The starting design is a 66-residue minibinder with two helices, set against a putative nucleotidyltransferase from Ignavibacterium album.

Target sequence: MITNETLNIIIKEVELLSREIFRDNLEKVILFGSYARGDFDSESDIDVAVLLNLEEAALNNYFDEISQVSTDLSLKYGIMISILLVSNKTFYTYKDVLPFYKNFIKEGKVYYGRS

Starting binder: DPEERAERIVRRQATYFSLQKALSAFIVAIEELAEEADDEDEEIISELFRIADELQDEIDRFRRRR

A model of the two together, with the target as the first chain:
Amino acid sequence: MITNETLNIIIKEVELLSREIFRDNLEKVILFGSYARGDFDSESDIDVAVLLNLEEAALNNYFDEISQVSTDLSLKYGIMISILLVSNKTFYTYKDVLPFYKNFIKEGKVYYGRS
Amino acid sequence: DPEERAERIVRRQATYFSLQKALSAFIVAIEELAEEADDEDEEIISELFRIADELQDEIDRFRRRR
Repeated sequence: MITNETLNIIIKEVELLSREIFRDNLEKVILFGSYARGDFDSESDIDVAVLLNLEEAALNNYFDEISQVSTDLSLKYGIMISILLVSNKTFYTYKDVLPFYKNFIKEGKVYYGRS
Repeated sequence: DPEERAERIVRRQATYFSLQKALSAFIVAIEELAEEADDEDEEIISELFRIADELQDEIDRFRRRR
């Protein structure tokens, strides 16, 4: 089990790396899943969403790099860290309709947001 | 065992991102269909988005189960 302090450090690393990769396209970094809900156990992944001012098709350009970041961080901390890339256009189009995005708003904890 | 845990992490990350890439491509395809859709296609376009949402949910559940 990781501490809240370690969890915050991990999310900060995801934020900093995301700011380097996505620059002005980075809108938010959100903790979601069991760690946001508080019902995690020792086998639970740390789920972090990176909301981007990019269209869905543009995400393909980043999957390989983000996969490497996610793997490197997971190996560093010995826990699965899952980074989900989210297109803001897709998100805001469906946030009130599709269950995944509705739960995301309900349960997510914002760690970084552009004003 | 640290080595076994590291190997599991690598496998699960590869699987996770493979699935995310496939799902993103599916969403792009649905969006393209929706741009050219007429009134007769609205129901199937809505159902395809519903399926994509359920796939995202299942990808997250898959990770929890091991």

The first helix runs along the target from Leu75 and Met80, past Ser70 and Phe63, to Glu56. The second meets the target's Tyr94, Leu98 and Phe100, then forms salt bridges with its Asp45 and Asp47. Every structure here is predicted, and every binding outcome is computed from those structures rather than measured.

## Round 1: position 27

We begin with p.Ile27Arg, replacing a first-helix isoleucine that rests against target Glu56. Predicted binding is essentially unchanged. Arginine keeps the contact and adds a salt bridge, but a charge pair near water may gain little over two hydrated charges. We keep the starting design.

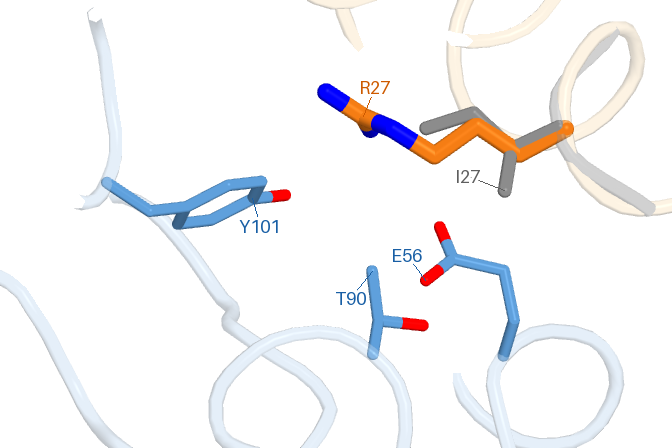
The p.Ile27Arg change beside target Glu56, Thr90 and Tyr101, with the old side chain gray, the new one orange and target residues blue. Each close-up shows one of several predicted models, with close polar atoms joined by dashes; some don't hold up in repeat predictions, and the text doesn't count them.

## Round 2: positions 12, 13 and 63

Next come p.Arg12Thr, p.Gln13Leu and p.Arg63Lys. Binder Arg12 pairs with target Asp45 and touches Met80, while Gln13 hydrogen-bonds to target Ser70, Ser74 and the Ile81 backbone. On the second helix, Arg63 engages target Asp45, Asp47 and Ser82.

The combination is predicted to improve binding. Thr12 gives up the salt bridge, Leu13 trades hydrogen bonds for packing against target Ser70, Thr71, Met80 and Ser82, and Lys63 keeps the arginine's partners. Leucine may cover this patch without the cost of burying a polar group, though no change is tested alone. All three carry forward in the best design so far.

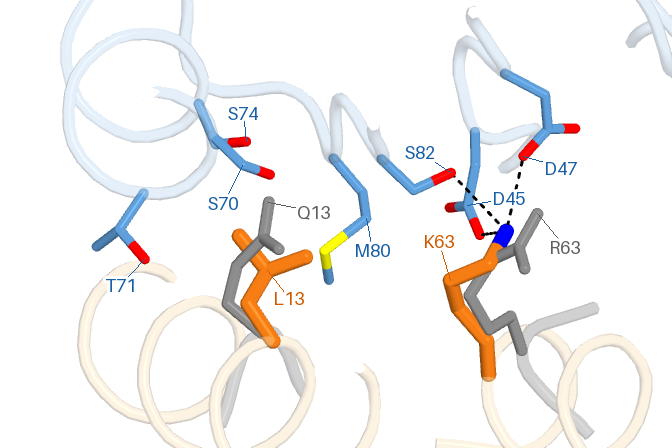
The p.Gln13Leu and p.Arg63Lys changes among target Asp45, Asp47, Ser70, Thr71, Met80 and Ser82.

## Round 3: positions 9, 16 and 17

This round makes p.Ile9Val, p.Tyr16Glu and p.Phe17Leu. Binder Ile9 touches target Leu75 and Met80, Tyr16 lies on Ser82, and Phe17 spans Ile66, Ser67, Ser70 and Ile83.

Together they are predicted to impair binding severely. Val9 keeps its partners, and Leu17 reaches only target Phe63 and Ser67. Glu16 hydrogen-bonds to target Ser82 but brings negative charge near Asp45, which loses its salt bridge to binder Lys63. Repulsion and thinner packing may both contribute, and the set is dropped.

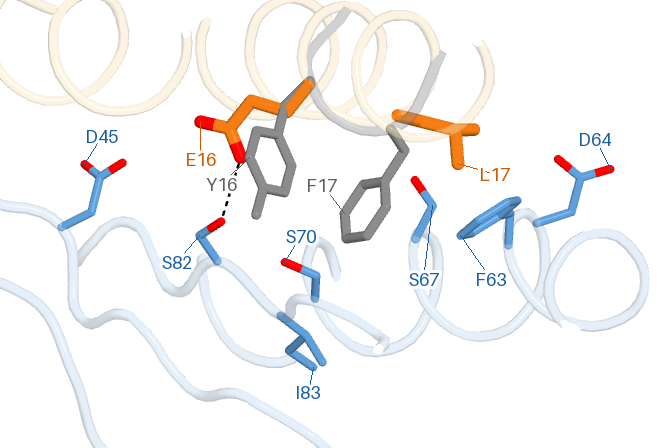
The p.Phe17Leu and p.Tyr16Glu changes near target Asp45, Phe63, Ser67 and Ser82.

## Round 4: positions 9, 20 and 27

Now take p.Ile9His, p.Gln20Trp and p.Ile27Asp, where the old residues touch target Leu75 and Met80, Phe63, and Glu56, respectively. The trio is predicted to impair binding drastically. No reliable bound arrangement emerges, so there are no new contacts to read. A polar ring on a greasy patch, added bulk and an acid beside Glu56 are all possible causes. None is kept.

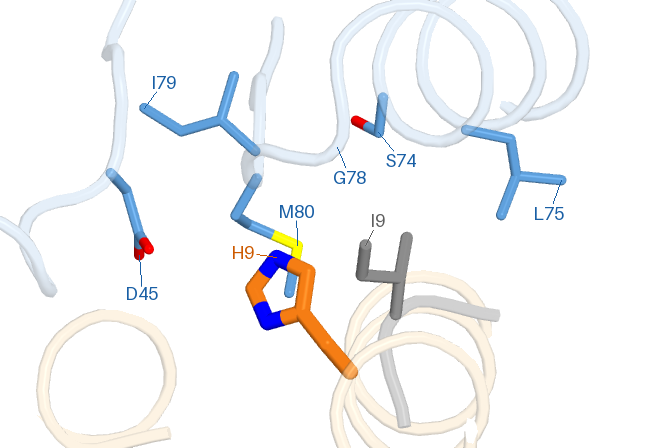
The p.Ile9His change, laid onto the earlier design's pose, near target Leu75 and Met80.

## Round 5: positions 5, 10 and 56

The changes are p.Arg5Ser, p.Val10Leu and p.Gln56Ile. Binder Arg5 hydrogen-bonds to the target's Gly78 backbone, Val10 touches Leu75, and Gln56 lies against Phe100.

This set is predicted to impair binding and is discarded. Ser5 makes no lasting contact, Leu10 shifts to target Thr71, and Ile56 stays on Phe100. Binder Gln20 gains backbone hydrogen bonds, but these may not offset a looser hold at the start of the helix.

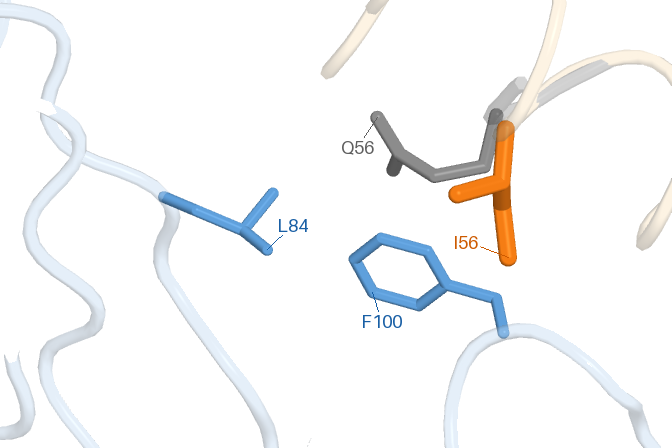
The p.Gln56Ile change beside target Leu84 and Phe100.

## Round 6: positions 17, 27 and 60

Here we have p.Phe17Met, p.Ile27Arg and p.Asp60Asn. Binder Phe17 covers the patch around target Ile66, Ile27 touches Glu56, and Asp60 only grazes Phe100.

Again, the changes are predicted to impair binding. Met17 gains target Phe63 but loses Ser70 and Ile83, Arg27 bonds to Glu56 and Tyr101, and Asn60 skims Phe32 and Phe100. Since Arg27 alone was neutral earlier, suspicion falls on the other two, without proof. We keep none.

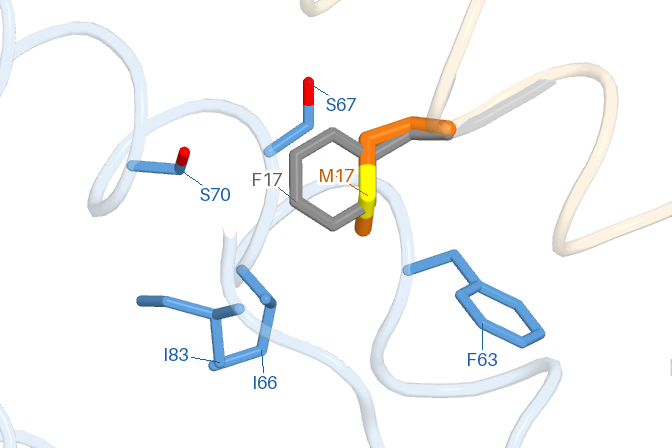
The p.Phe17Met change among target Phe63, Ile66, Ser67, Ser70 and Ile83.

## Round 7: position 21

A single change, p.Lys21Glu, reverses the charge of a residue lying on target Phe63. It is predicted to impair binding sharply and is not retained. Glu21 still touches Phe63, while farther along, binder Ile9 loses target Leu75 and Met80, and Leu13 loses Ser70. The helix may have shifted, but the local contacts do not explain why.

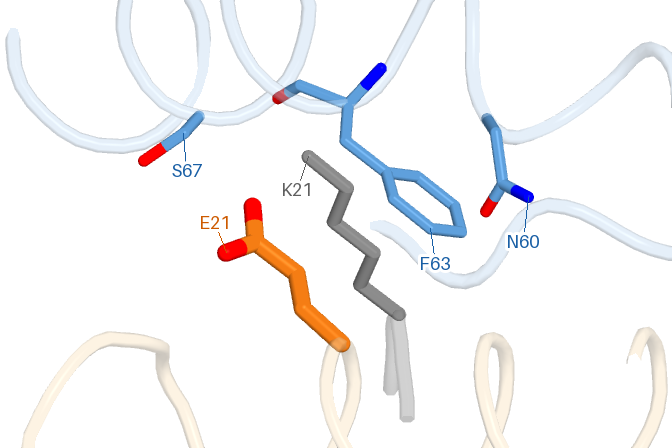
The p.Lys21Glu change near target Asn60, Phe63 and Ser67.

## Round 8: position 25

With p.Ala25Asn we alter a first-helix residue that has no steady partner. Predicted binding holds about level. The asparagine hydrogen-bonds to target Asn60, perhaps merely replacing bonds to water, and alanine stays.

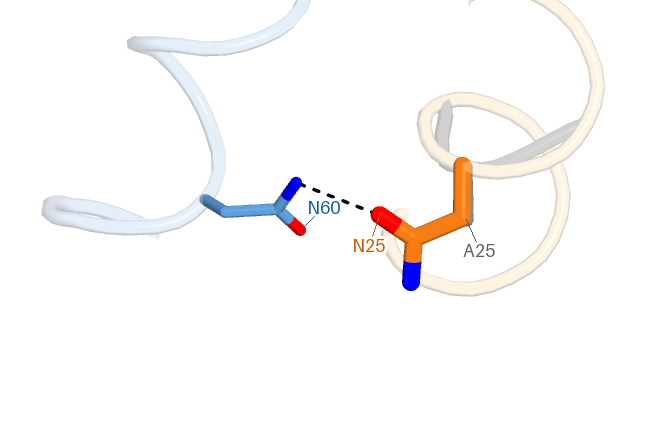
The p.Ala25Asn change beside target Asn60.

## Round 9: positions 10, 17 and 66

Consider p.Val10Met, p.Phe17Asn and p.Arg66Met. Binder Val10 touches target Leu75, Phe17 covers the Ile66 patch, and the terminal Arg66 has no regular contact.

The prediction for binding hardly moves. Met10 keeps target Leu75, and Met66 remains free. Asn17 touches target Phe63 and Ser67 and hydrogen-bonds to Asp64, which also pairs with binder Lys21. Polar contacts may compensate for the ring, so an aromatic residue is not indispensable here. The best design so far stands.

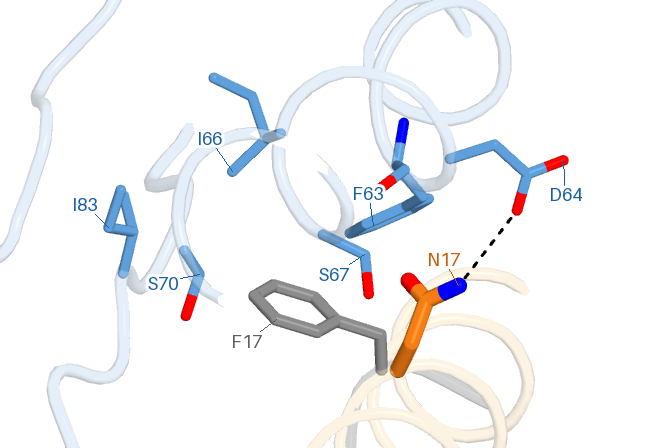
The p.Phe17Asn change near target Phe63, Asp64 and Ser67.

## Round 10: position 60

The change p.Asp60Met replaces the second-helix acid that brushes target Phe100. It is predicted to improve binding. Methionine settles against both target Phe32 and Phe100, and binder Tyr16 gains packing and a backbone hydrogen bond with target Ile83. A flexible, nonpolar chain probably suits these rings better than a carboxylate that prefers water. Met60 joins the best design so far.

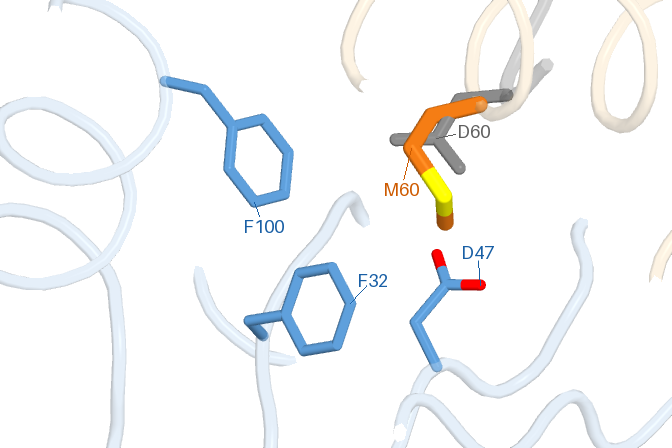
The p.Asp60Met change among target Phe32, Asp47 and Phe100.

## Round 11: position 17

Next, p.Phe17Tyr adds a hydroxyl to the ring touching target Ile66, Ser67, Ser70 and Ile83. Binding is predicted to stay much the same. Tyr17 keeps that packing and hydrogen-bonds to target Ser70 and the Ile83 backbone, but binder Tyr16 loses its hold on Ile83. The exchange may cancel out, and phenylalanine remains.

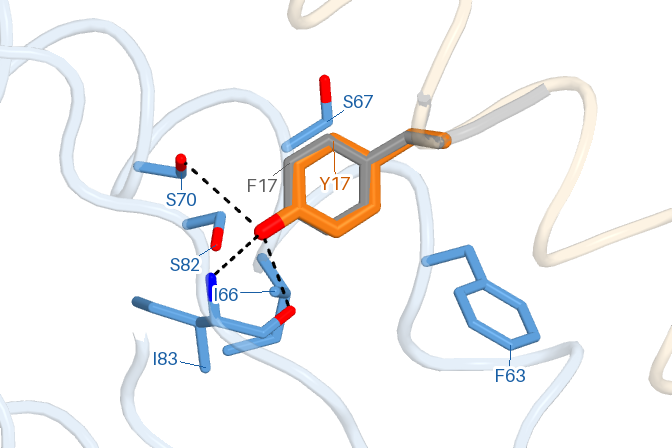
The p.Phe17Tyr change among target Ile66, Ser67, Ser70 and Ile83.

## Round 12: position 31

In p.Glu31Ile, the old first-helix residue makes only glancing contact with target Glu56 and Thr90. Predicted binding shows no real difference. Ile31 rests on target Glu56, possibly too near the rim to matter, and is not adopted.

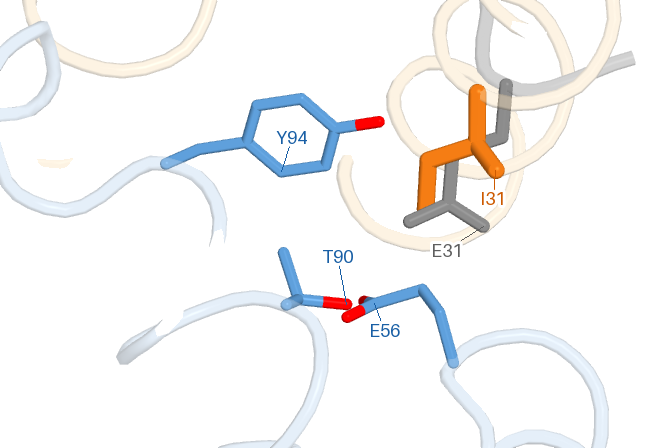
The p.Glu31Ile change near target Glu56, Thr90 and Tyr94.

## Round 13: positions 17, 21 and 31

This round combines p.Phe17Tyr, p.Lys21Glu and p.Glu31Ile, at residues facing the target's Ile66 patch, Phe63, and Glu56 and Thr90, respectively. Predicted binding is about level, so the best design so far stays.

Tyr17 repeats its hydrogen bonds, and Ile31 touches target Glu56 and Tyr94. Glu21 stays on target Phe63 despite the like charge of nearby Asp64. Its earlier penalty thus seems to depend on context, which now includes Met60 and these two companions.

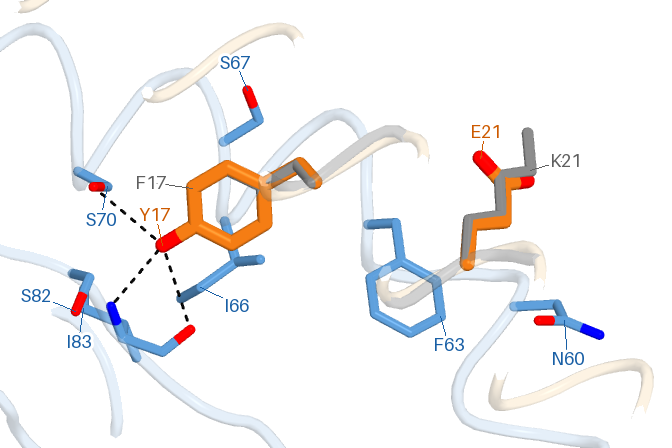
The p.Phe17Tyr and p.Lys21Glu changes near target Phe63, Ile66, Ser70 and Ile83.

## Round 14: positions 20, 27 and 60

We turn to p.Gln20Met, p.Ile27Pro and p.Met60Phe. Binder Gln20 touches target Phe63, Ile27 touches Glu56, and Met60 touches Phe32 and Phe100.

The set is predicted to impair binding heavily and is dropped. Met20 only skims target Phe63 and Leu84, while Phe60 keeps both rings and adds Leu84. Pro27 still touches target Glu56, but binder Ser24 loses its hydrogen bond to that residue. Proline may distort the helix, though the other changes could share the blame.

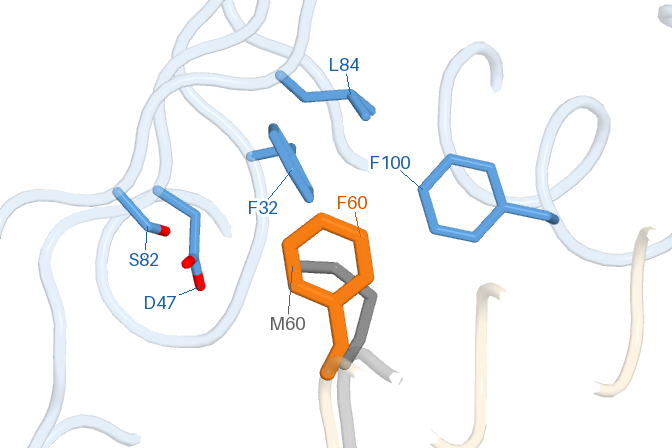
The p.Met60Phe change among target Phe32, Leu84 and Phe100.

## Round 15: positions 8, 20 and 27

Now come p.Arg8Lys, p.Gln20Glu and p.Ile27His. Binder Arg8 has no steady partner, while Gln20 and Ile27 rest on target Phe63 and Glu56.

These are predicted to impair binding, and none carries forward. Lys8 stays free, His27 keeps target Glu56, and Glu20 barely reaches Phe63 and Leu84. A charge beside those nonpolar residues could be costly, but it is not tested alone.

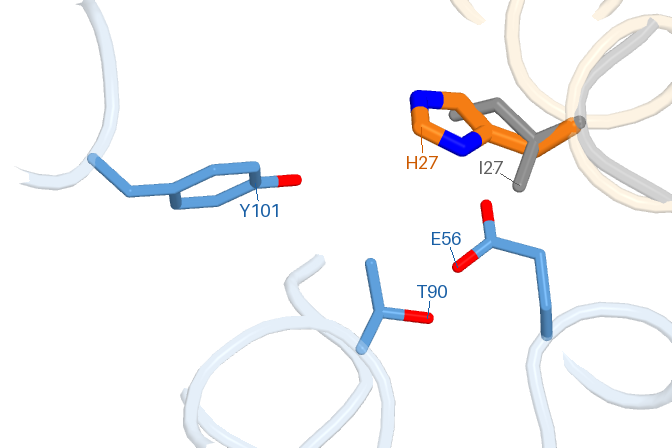
The p.Ile27His change near target Glu56, Thr90 and Tyr101.

## Round 16: position 14

The change p.Ala14Pro affects a first-helix residue without lasting target contact. Predicted binding is roughly unaltered. Pro14 grazes target Ser67, binder Arg5 moves from the target's Gly78 backbone to that of Ser42, and binder Arg8 picks up target Asp45 and Met80. This rearrangement may offset proline's usual cost in a helix. We keep alanine.

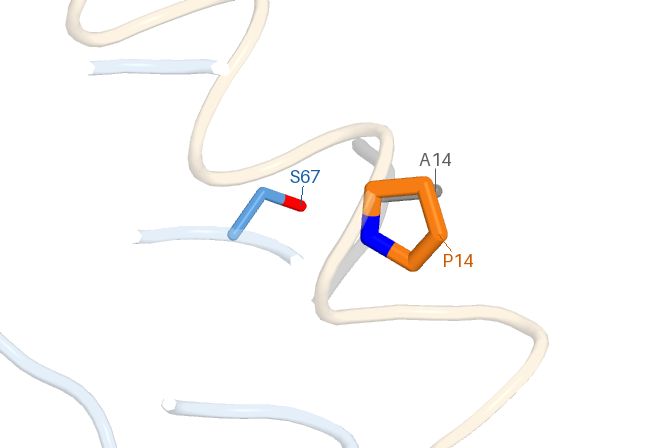
The p.Ala14Pro change beside target Ser67.

## What this target wants

The best design overall carries p.Arg12Thr, p.Gln13Leu, p.Asp60Met and p.Arg63Lys. Its interface is modelled with confidence, and it is predicted to bind far better than the start.

Final binder: DPEERAERIVRTLATYFSLQKALSAFIVAIEELAEEADDEDEEIISELFRIADELQDEIMRFKRRR

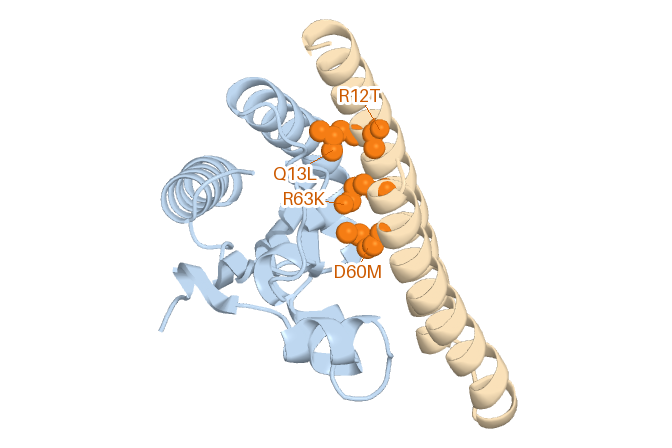
The final complex, with the target pale blue, the binder pale orange and side chains that differ from the start as orange spheres.

The predictions favor a flexible, nonpolar residue at binder position 60 against target Phe32 and Phe100, the only gain traced to a single change. As a group, they favor Thr12 and Leu13 over target Met80, with a positive Lys63 at Asp45 and Asp47.

The binder's other supports are Arg5 at the target's Gly78 backbone, Val10 on Leu75, Tyr16 on Ser82 and Ile83, and Gln20 and Lys21 on Phe63. Binder Ser24, Ile27 and Val28 meet target Glu56, while Phe49, Asp53 and Gln56 cover the target from Tyr94 to Phe100. Binder position 17 takes either phenylalanine or tyrosine, and even asparagine in one combination.

The predictions argue for caution with acids at binder positions 16, 20, 21 and 27, and with replacing Ile9 or Gln20, although most of that evidence comes from combined changes. Extra polar bonds from positions 17, 25 and 27 bring no clear predicted gain, so the better prospect is to cover the target's nonpolar patches while keeping a positive charge at its aspartate pair.